Biochemist: The target is a bacterial rhodanese domain-containing protein: MEFNYAGDLSPQNTWDEVKNDDNCFLVDCRSSAEWSLTGVPNLDSIGKKVVFVEWQIYPTMEKNSKFLQEISESGINKDSKIIFLCRSGARSRSAAEFLTSHGYKECYNCMEGFEGSHNEFGQRGKQNGWKFADLPWNQG

The starting binder is a nanobody: QVQLVESGGGLVQAGGSLRLSCAASGSLSNVKLAGWYRQAPGKQRELVAAIVSDGLILYADSVKGRFTLSRDNAKNTVYLQMNSLKPEDTAVYYCNVIIGTEYWGQGTQVTVSS

Folding the sequences together gives this model.
């Protein structure tokens, strides 16, 4: 049985894939408000750039009707390995499924996302996610 | 590639005003985020003000009513008008733009003396 997308990757595996493959792209598909308020991943130390394309548009959170167009305009092609990242994994899975249905063959979800799940005290970033994995990011 | 050049920082007395400018080397018409962040010594960088999706402007609570963010698309420039400045506004101010990828300026120092 085939998956609706290529699979899930941890934040650390995501880092390794982006570092080691020049045709691998990390796409931050959170809203622009989230980029400004909670920060973004930083790939500068490995000479790469994060691609920013919202899955849903703040403040209405309607789906981005230009999502596919904006991905194709970013230098990403259907043979590229694409790893989607959102806050905790849900929107990025939807994005991976969407591109897969449009002929992109290697779409992955960065499971756990940027901020991860809540711990027992209701706090994110304290048990999983990009920030918890001590991967580089900018407070922005 | 987009380059960002900040200007307008400096030393000012409390209660004074400064206007920061961030000139981009390319068009900002399709920008997803454009704004200003600041970092005081020993503190994390924080949002000051940003234009986000649909032209909505987000302000940090500490600057609402005193700072005004605007842009001039014809000049590819983002402005931050800072009024009623306080010593706690002292920081390096960074211009940040997201259009496809993220770009940062080198920063401009703002120092507010009491």
């Amino acid at each position: 049985m085939e998956f609706n997308y290529a699979g899930d990757l941890s934040p650390q595996n995501t880092w390794d894939e982006v570092k080691n493959d020049d045709n691998c792209f990390l796409v931050d598909c959170r809203s622009s408000a989230e980029w400004s308020l909670t920060g973004v991943p930083n790939l500068d130390s490995i000479g790469k750039k994060v691609v920013f394309v919202e899955w849903q548009i703040y403040p209405t959170m309607e789906k981005n009707s230009k999502f596919l167009q904006e991905i194709s305009e970013s230098g990403i092609n259907k043979d590229s390995k694409i790893i989607f990242l959102c806050r905790s994994g849900a929107r990025s899975r939807s994005a991976a499924e969407f591109l897969t249905s449009h002929g992109y063959k290697e779409c992955y979800n960065c499971m756990e996302g940027f901020e991860g799940s809540h711990n027992e005290f209701g706090q994110r970033g304290k048990q999983n996610g990009w920030k918890f994995a001590d991967l580089p990011w900018n407070q922005g | 590639q987009v380059q960002l050049v900040e200007s307008g920082g400096g030393l000012v007395q409390a209660g004074g005003s400064l206007r920061l400018s961030c000139a981009a080397s390319g068009s900002l018409s399709n920008v997803k985020l454009a704004g200003w962040y600041r970092q005081a010594p020993g503190k994390q960088r924080e949002l000051v003000a940003a234009i986000v999706s649909d032209g909505l402007i987000l302000y940090a609570d500490s600057v609402k009513g005193r700072f005004t963010l605007s842009r001039d698309n014809a000049k590819n420039t983002v402005y931050l008008q800072m009024n009623s400045l306080k010593p706690e506004d002292t920081a390096v101010y960074y211009c940040n733009v997201i259009i496809g990828t993220e770009y940062w300026g080198q920063g401009t120092q703002v120092t507010v003396s009491s």

How does it sit on the target?

Structural biologist: Every structure and outcome we discuss is computed, not measured. Numbering is sequential along each chain, without an antibody scheme. In CDR1, Lys32 forms salt bridges with target Glu54 and Glu70. CDR2 lies against target Ser32, Ala33, Leu37 and Tyr58, while Gly100 in CDR3 pairs backbone to backbone with target Phe52, on a strand. Framework Tyr37 hydrogen-bonds to the backbone of target Ser36.

Biochemist: Could the first step, D54L in the binder, strengthen binding?

Structural biologist: Yes, it is predicted to, and this variant becomes the template for further changes. Asp54 in CDR2 has no stable partner, whereas leucine rests against Ile57 in a target loop. A nonpolar side chain probably suits that neighbor better than a charge does.

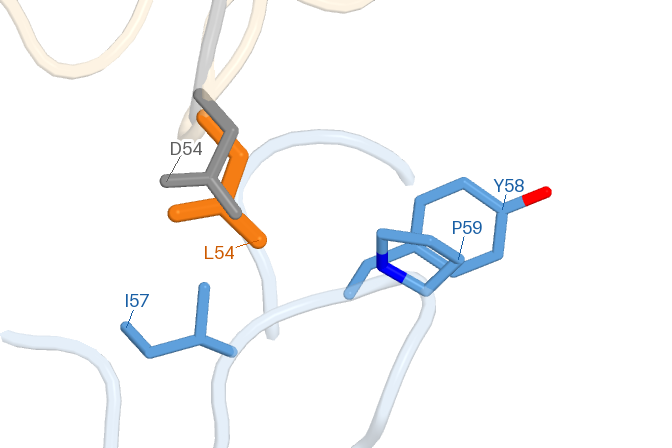
D54L is shown with the old side chain in gray, the new one in orange, and target Ile57, Tyr58 and Pro59 in blue. Throughout, dashed lines are the polar contacts of just the one model drawn; the description keeps to bonds found in a majority of the models.

Biochemist: Should I expect L33F to leave binding intact, or alter it?

Structural biologist: Expect much weaker binding, so the template stays. Leu33 in CDR1 touches target Trp35 and Ser36; phenylalanine keeps only Ser36. Binder Leu58 also loses target Leu37, while binder Leu47 gains Ser36. The rigid ring may fit poorly against this helix and shift its neighbors.

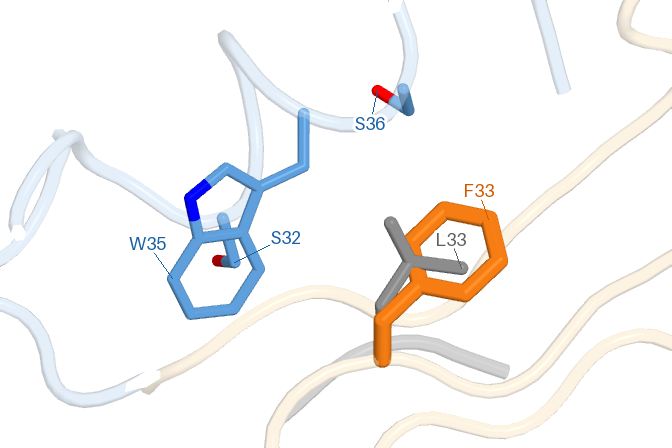
L33F is shown beside target Ser32, Trp35 and Ser36.

Biochemist: Explain briefly how E102Q affects binding.

Structural biologist: It boosts predicted binding and joins the template. Glu102 in CDR3 lies against target Phe52; glutamine instead hydrogen-bonds to the backbone of target Gly140. Its amide can donate a hydrogen bond, which a carboxylate cannot, and that may explain the gain.

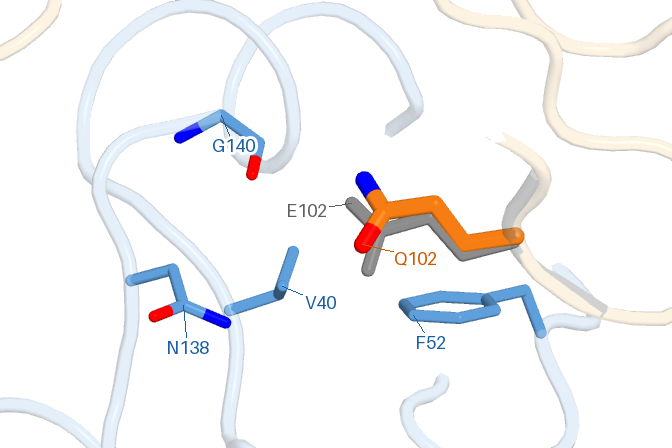
E102Q is shown with target Val40, Phe52, Asn138 and Gly140.

Biochemist: Which binds more tightly, the L56I variant or the template?

Structural biologist: Neither; the predictions look equivalent, so Leu56 stays. Isoleucine keeps this CDR2 position's contact with target Tyr58 and adds Pro59, which binder Leu54 now also reaches. The extra contact brings no evident benefit.

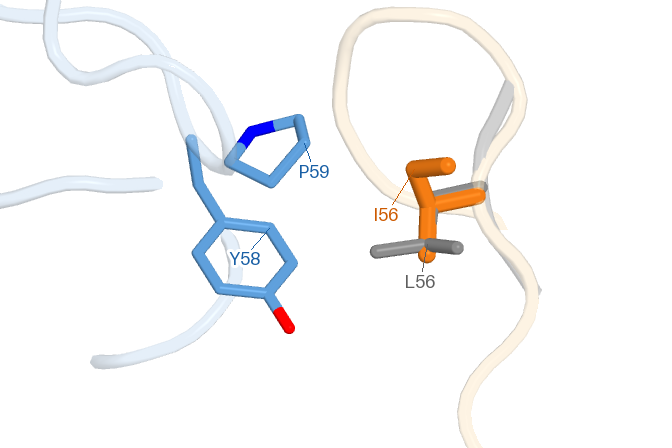
L56I is shown beside target Tyr58 and Pro59.

Biochemist: Could V52W tighten binding?

Structural biologist: No, predicted binding stays level, and the template keeps valine. In the template, Val52 of CDR2 touches target Ser32. Tryptophan adds target Ala33, Leu37 and Tyr58, plus a hydrogen bond to Ser36. However, binder Leu33 loses target Trp35 and binder Leu58 loses target Ala33, so gains and losses may cancel.

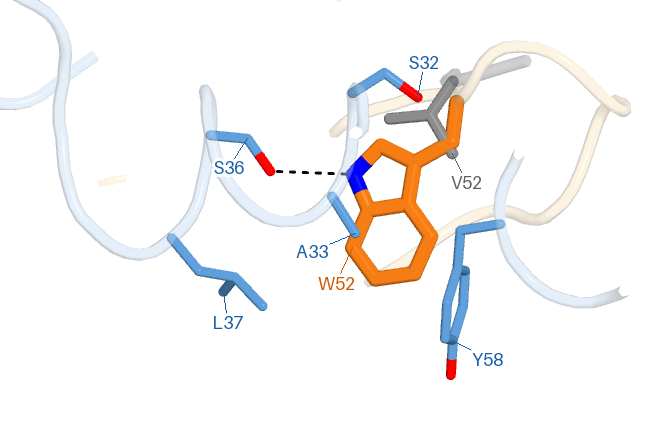
V52W is shown among target Ser32, Ala33, Ser36, Leu37 and Tyr58.

Biochemist: Would V52I with S53D preserve binding, or shift it?

Structural biologist: The pair is predicted to preserve it, and neither is adopted. Ile52 reaches beyond target Ser32 to Ala33 and Tyr58. The template's Ser53 hydrogen-bonds to target Ser32 and Glu54. Aspartate keeps a side-chain bond to Ser32 and touches target Ile57, but loses the other bonds and puts a negative charge near Glu54. Added packing may offset that repulsion.

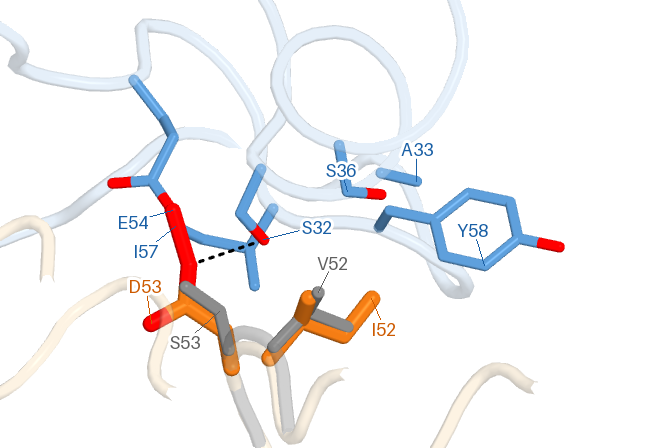
V52I and S53D are shown with target Ser32, Ala33, Ser36, Glu54, Ile57 and Tyr58.

Biochemist: What does L56M do to binding?

Structural biologist: It leaves modelled binding as is, so the template stands. Flexible methionine touches target Pro59 as well as leucine's partner, Tyr58, with no more benefit than isoleucine gives.

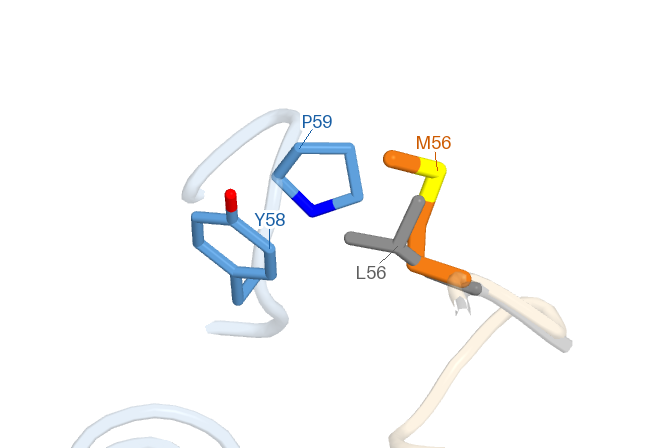
L56M is shown next to target Tyr58 and Pro59.

Biochemist: Compare L54I plus G100V with the template: which binds more tightly?

Structural biologist: They are predicted to be about equal, so neither change is kept. Binder residue 54 trades target Ile57 for Pro59. Val100 retains glycine's backbone bond to target Phe52 and adds contact with Ser74. Binder Lys32 loses its salt bridge to target Glu54 but bonds to the Phe52 backbone. This step alone cannot separate the two changes.

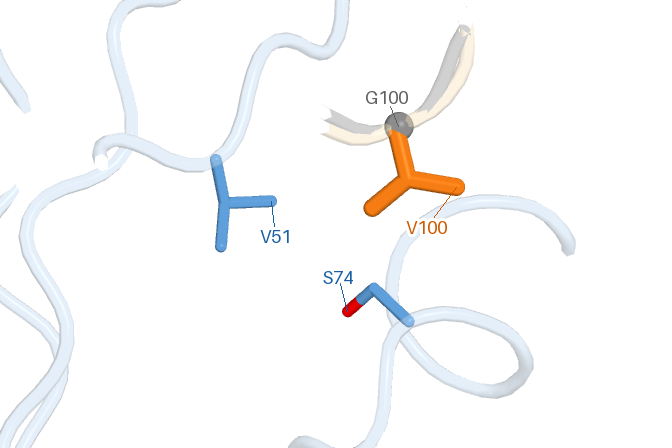
G100V is shown with target Val51 and Ser74.

Biochemist: Could A50Y with V52F improve binding?

Structural biologist: No, predicted binding falls sharply, and both are dropped. Binder Ala50 only grazes target Ser36, while tyrosine presses against it; binder Phe52 adds target Ala33 and Tyr58. Meanwhile binder Lys32, Leu33 and Arg45 lose interactions with target Glu54, Ser36 and Gln139, respectively. Since position 52 tolerates tryptophan, I suspect crowding from Tyr50 or from both rings together.

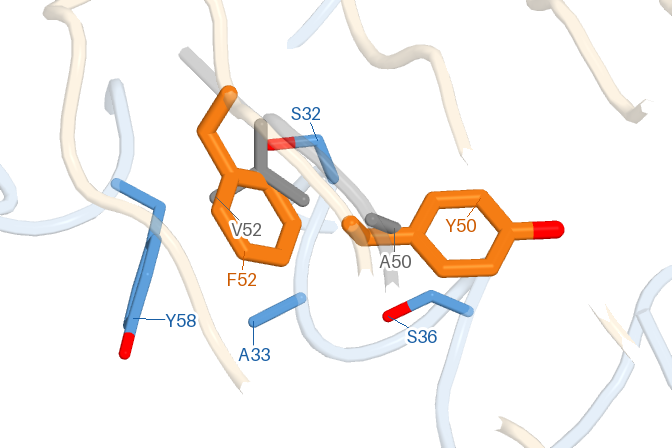
A50Y and V52F are shown with target Ser32, Ala33, Ser36 and Tyr58.

Biochemist: Should I expect L54I alone to leave binding intact, or alter it?

Structural biologist: Expect it to weaken binding, so Leu54 remains. Isoleucine again exchanges target Ile57 for Pro59, and branching nearer the backbone may make Ile57 harder to reach. This suggests that G100V compensates for L54I in the earlier pair.

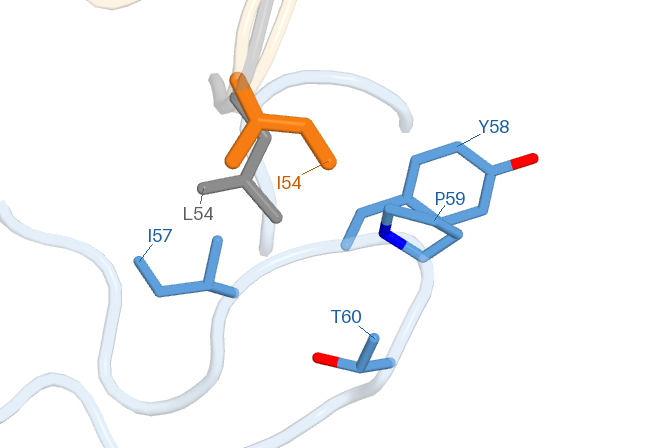
L54I is shown beside target Ile57, Tyr58, Pro59 and Thr60.

Biochemist: Explain how V52R with Q102T affects binding.

Structural biologist: The pair severely erodes predicted binding and is not kept. Binder residue 52 leaves target Ser32 to form salt bridges with Glu54 and Glu70, the partners of Lys32 in the template. Thr102 loses glutamine's bond to target Gly140 and only skims that region. The nanobody sits differently altogether, so I cannot assign the loss to either change.

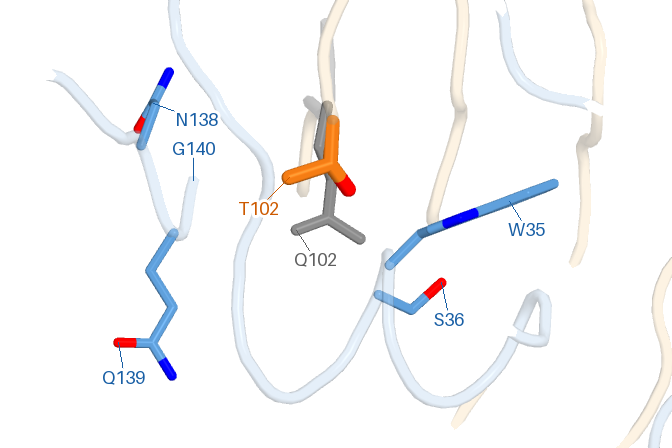
Q102T is shown with the old binder laid onto the new pose, near target Trp35, Ser36, Asn138, Gln139 and Gly140.

Biochemist: Which binds more tightly, the template or a variant with S53T and G100F?

Structural biologist: The variant is predicted to, and it becomes the template. Thr53 keeps serine's hydrogen bonds to target Ser32 and Glu54 while adding packing against Glu54 and Ile57. Phe100 keeps the backbone bond to target Phe52 and lies against Glu70, Glu73 and Ser74 on a target helix. Covering more surface while preserving those bonds plausibly helps, though either change could account for the gain.

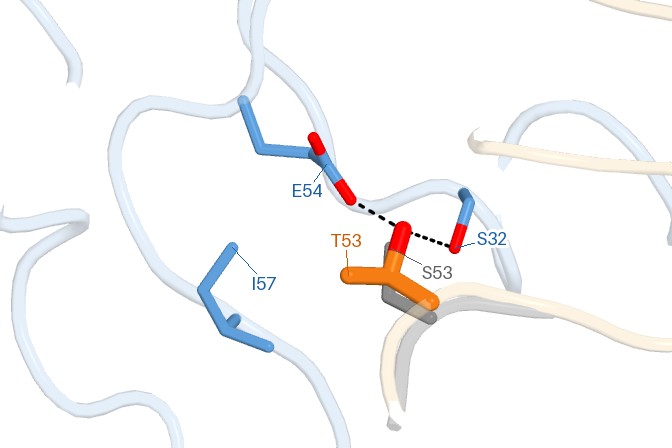
S53T is shown with target Ser32, Glu54 and Ile57.

Biochemist: Could V52T with I99L boost binding?

Structural biologist: No, computed binding stays level, and the template is unchanged. Thr52 adds target Ala33 and Tyr58 to valine's contact with Ser32, while binder residue 99 only brushes target Phe52 either way. Binder Tyr37 loses its bond to target Ser36, perhaps offsetting the added packing.

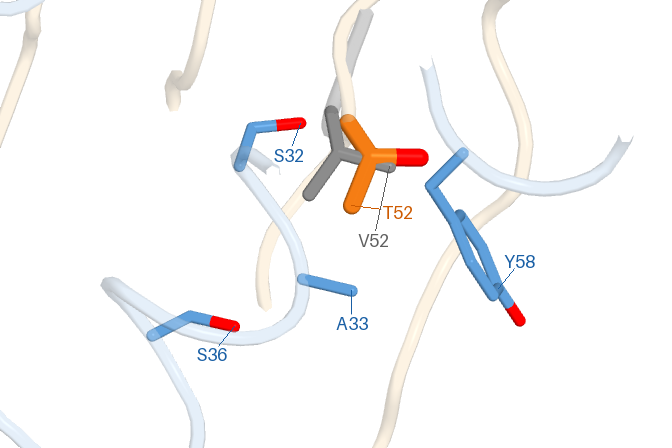
V52T is shown among target Ser32, Ala33, Ser36 and Tyr58.

Biochemist: Would T101V preserve binding, or shift it?

Structural biologist: It is predicted to preserve it, and Thr101 stays. These similarly shaped side chains both rest against target Lys49, suggesting that the hydroxyl matters little here.

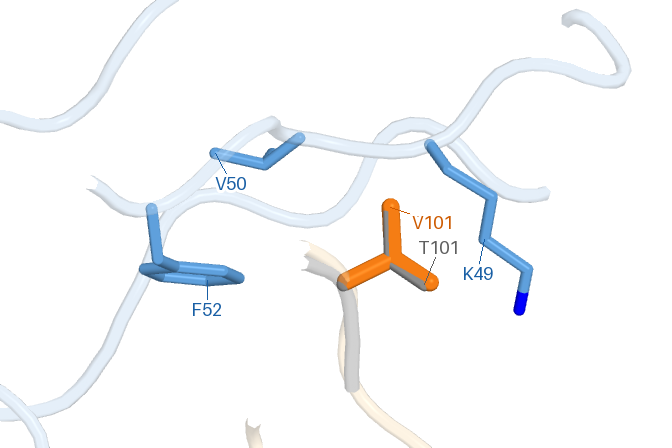
T101V is shown beside target Lys49, Val50 and Phe52.

Biochemist: Briefly, what does L56V do to binding?

Structural biologist: It leaves predicted binding as is, so Leu56 is retained. Valine keeps target Tyr58 and adds Pro59, as isoleucine and methionine do. This position seems indifferent to these nonpolar shapes.

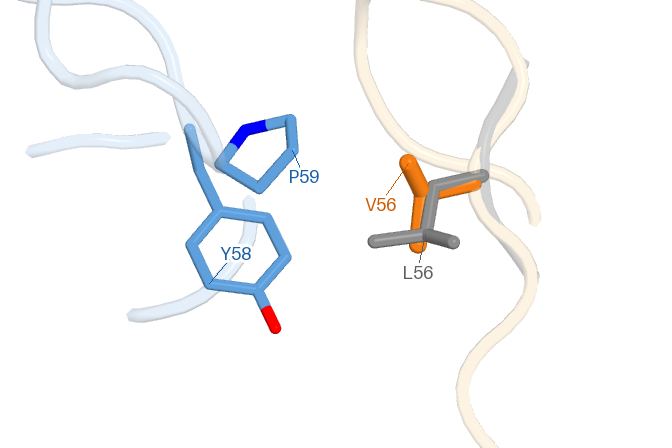
L56V is shown with target Tyr58 and Pro59.

Biochemist: Which design comes out best overall?

Structural biologist: The one carrying S53T, D54L, G100F and E102Q. It is predicted to bind far better than the start, and its interface is modelled with confidence: QVQLVESGGGLVQAGGSLRLSCAASGSLSNVKLAGWYRQAPGKQRELVAAIVTLGLILYADSVKGRFTLSRDNAKNTVYLQMNSLKPEDTAVYYCNVIIFTQYWGQGTQVTVSS

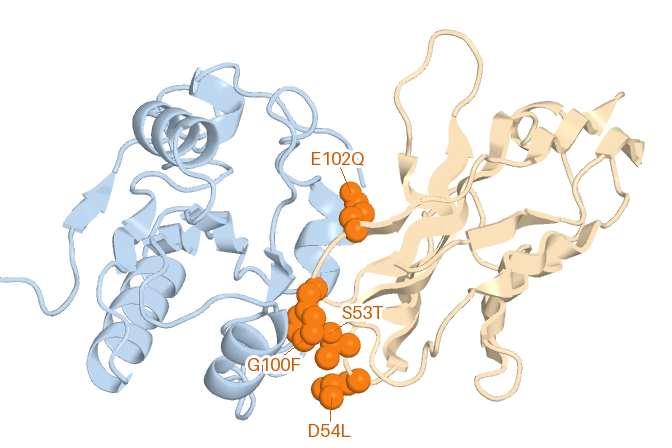
The final complex shows the target in pale blue and the binder in pale orange, with the S53T, D54L, G100F and E102Q side chains as orange spheres.

Biochemist: What does this target want from a binder?

Structural biologist: The predictions favor added packing around preserved hydrogen bonds. On the binder, that means leucine at 54 against target Ile57 and a neutral amide at 102 for the backbone of target Gly140. They also favor, as a pair, threonine at 53 bonding to target Ser32 and Glu54, and phenylalanine at 100 against the helix bearing target Ser74. These build on binder Lys32 facing target Glu54 and Glu70, binder Leu33 and Tyr37 at target Ser36, and binder Ile98 against target Trp35 and Phe52.

Binder positions 56 and 101 accept the nonpolar replacements tried, and 52 even accepts tryptophan, without predicted gain. The predictions argue against phenylalanine at 33, isoleucine alone at 54, aromatic rings at both 50 and 52, and arginine at 52 combined with threonine at 102.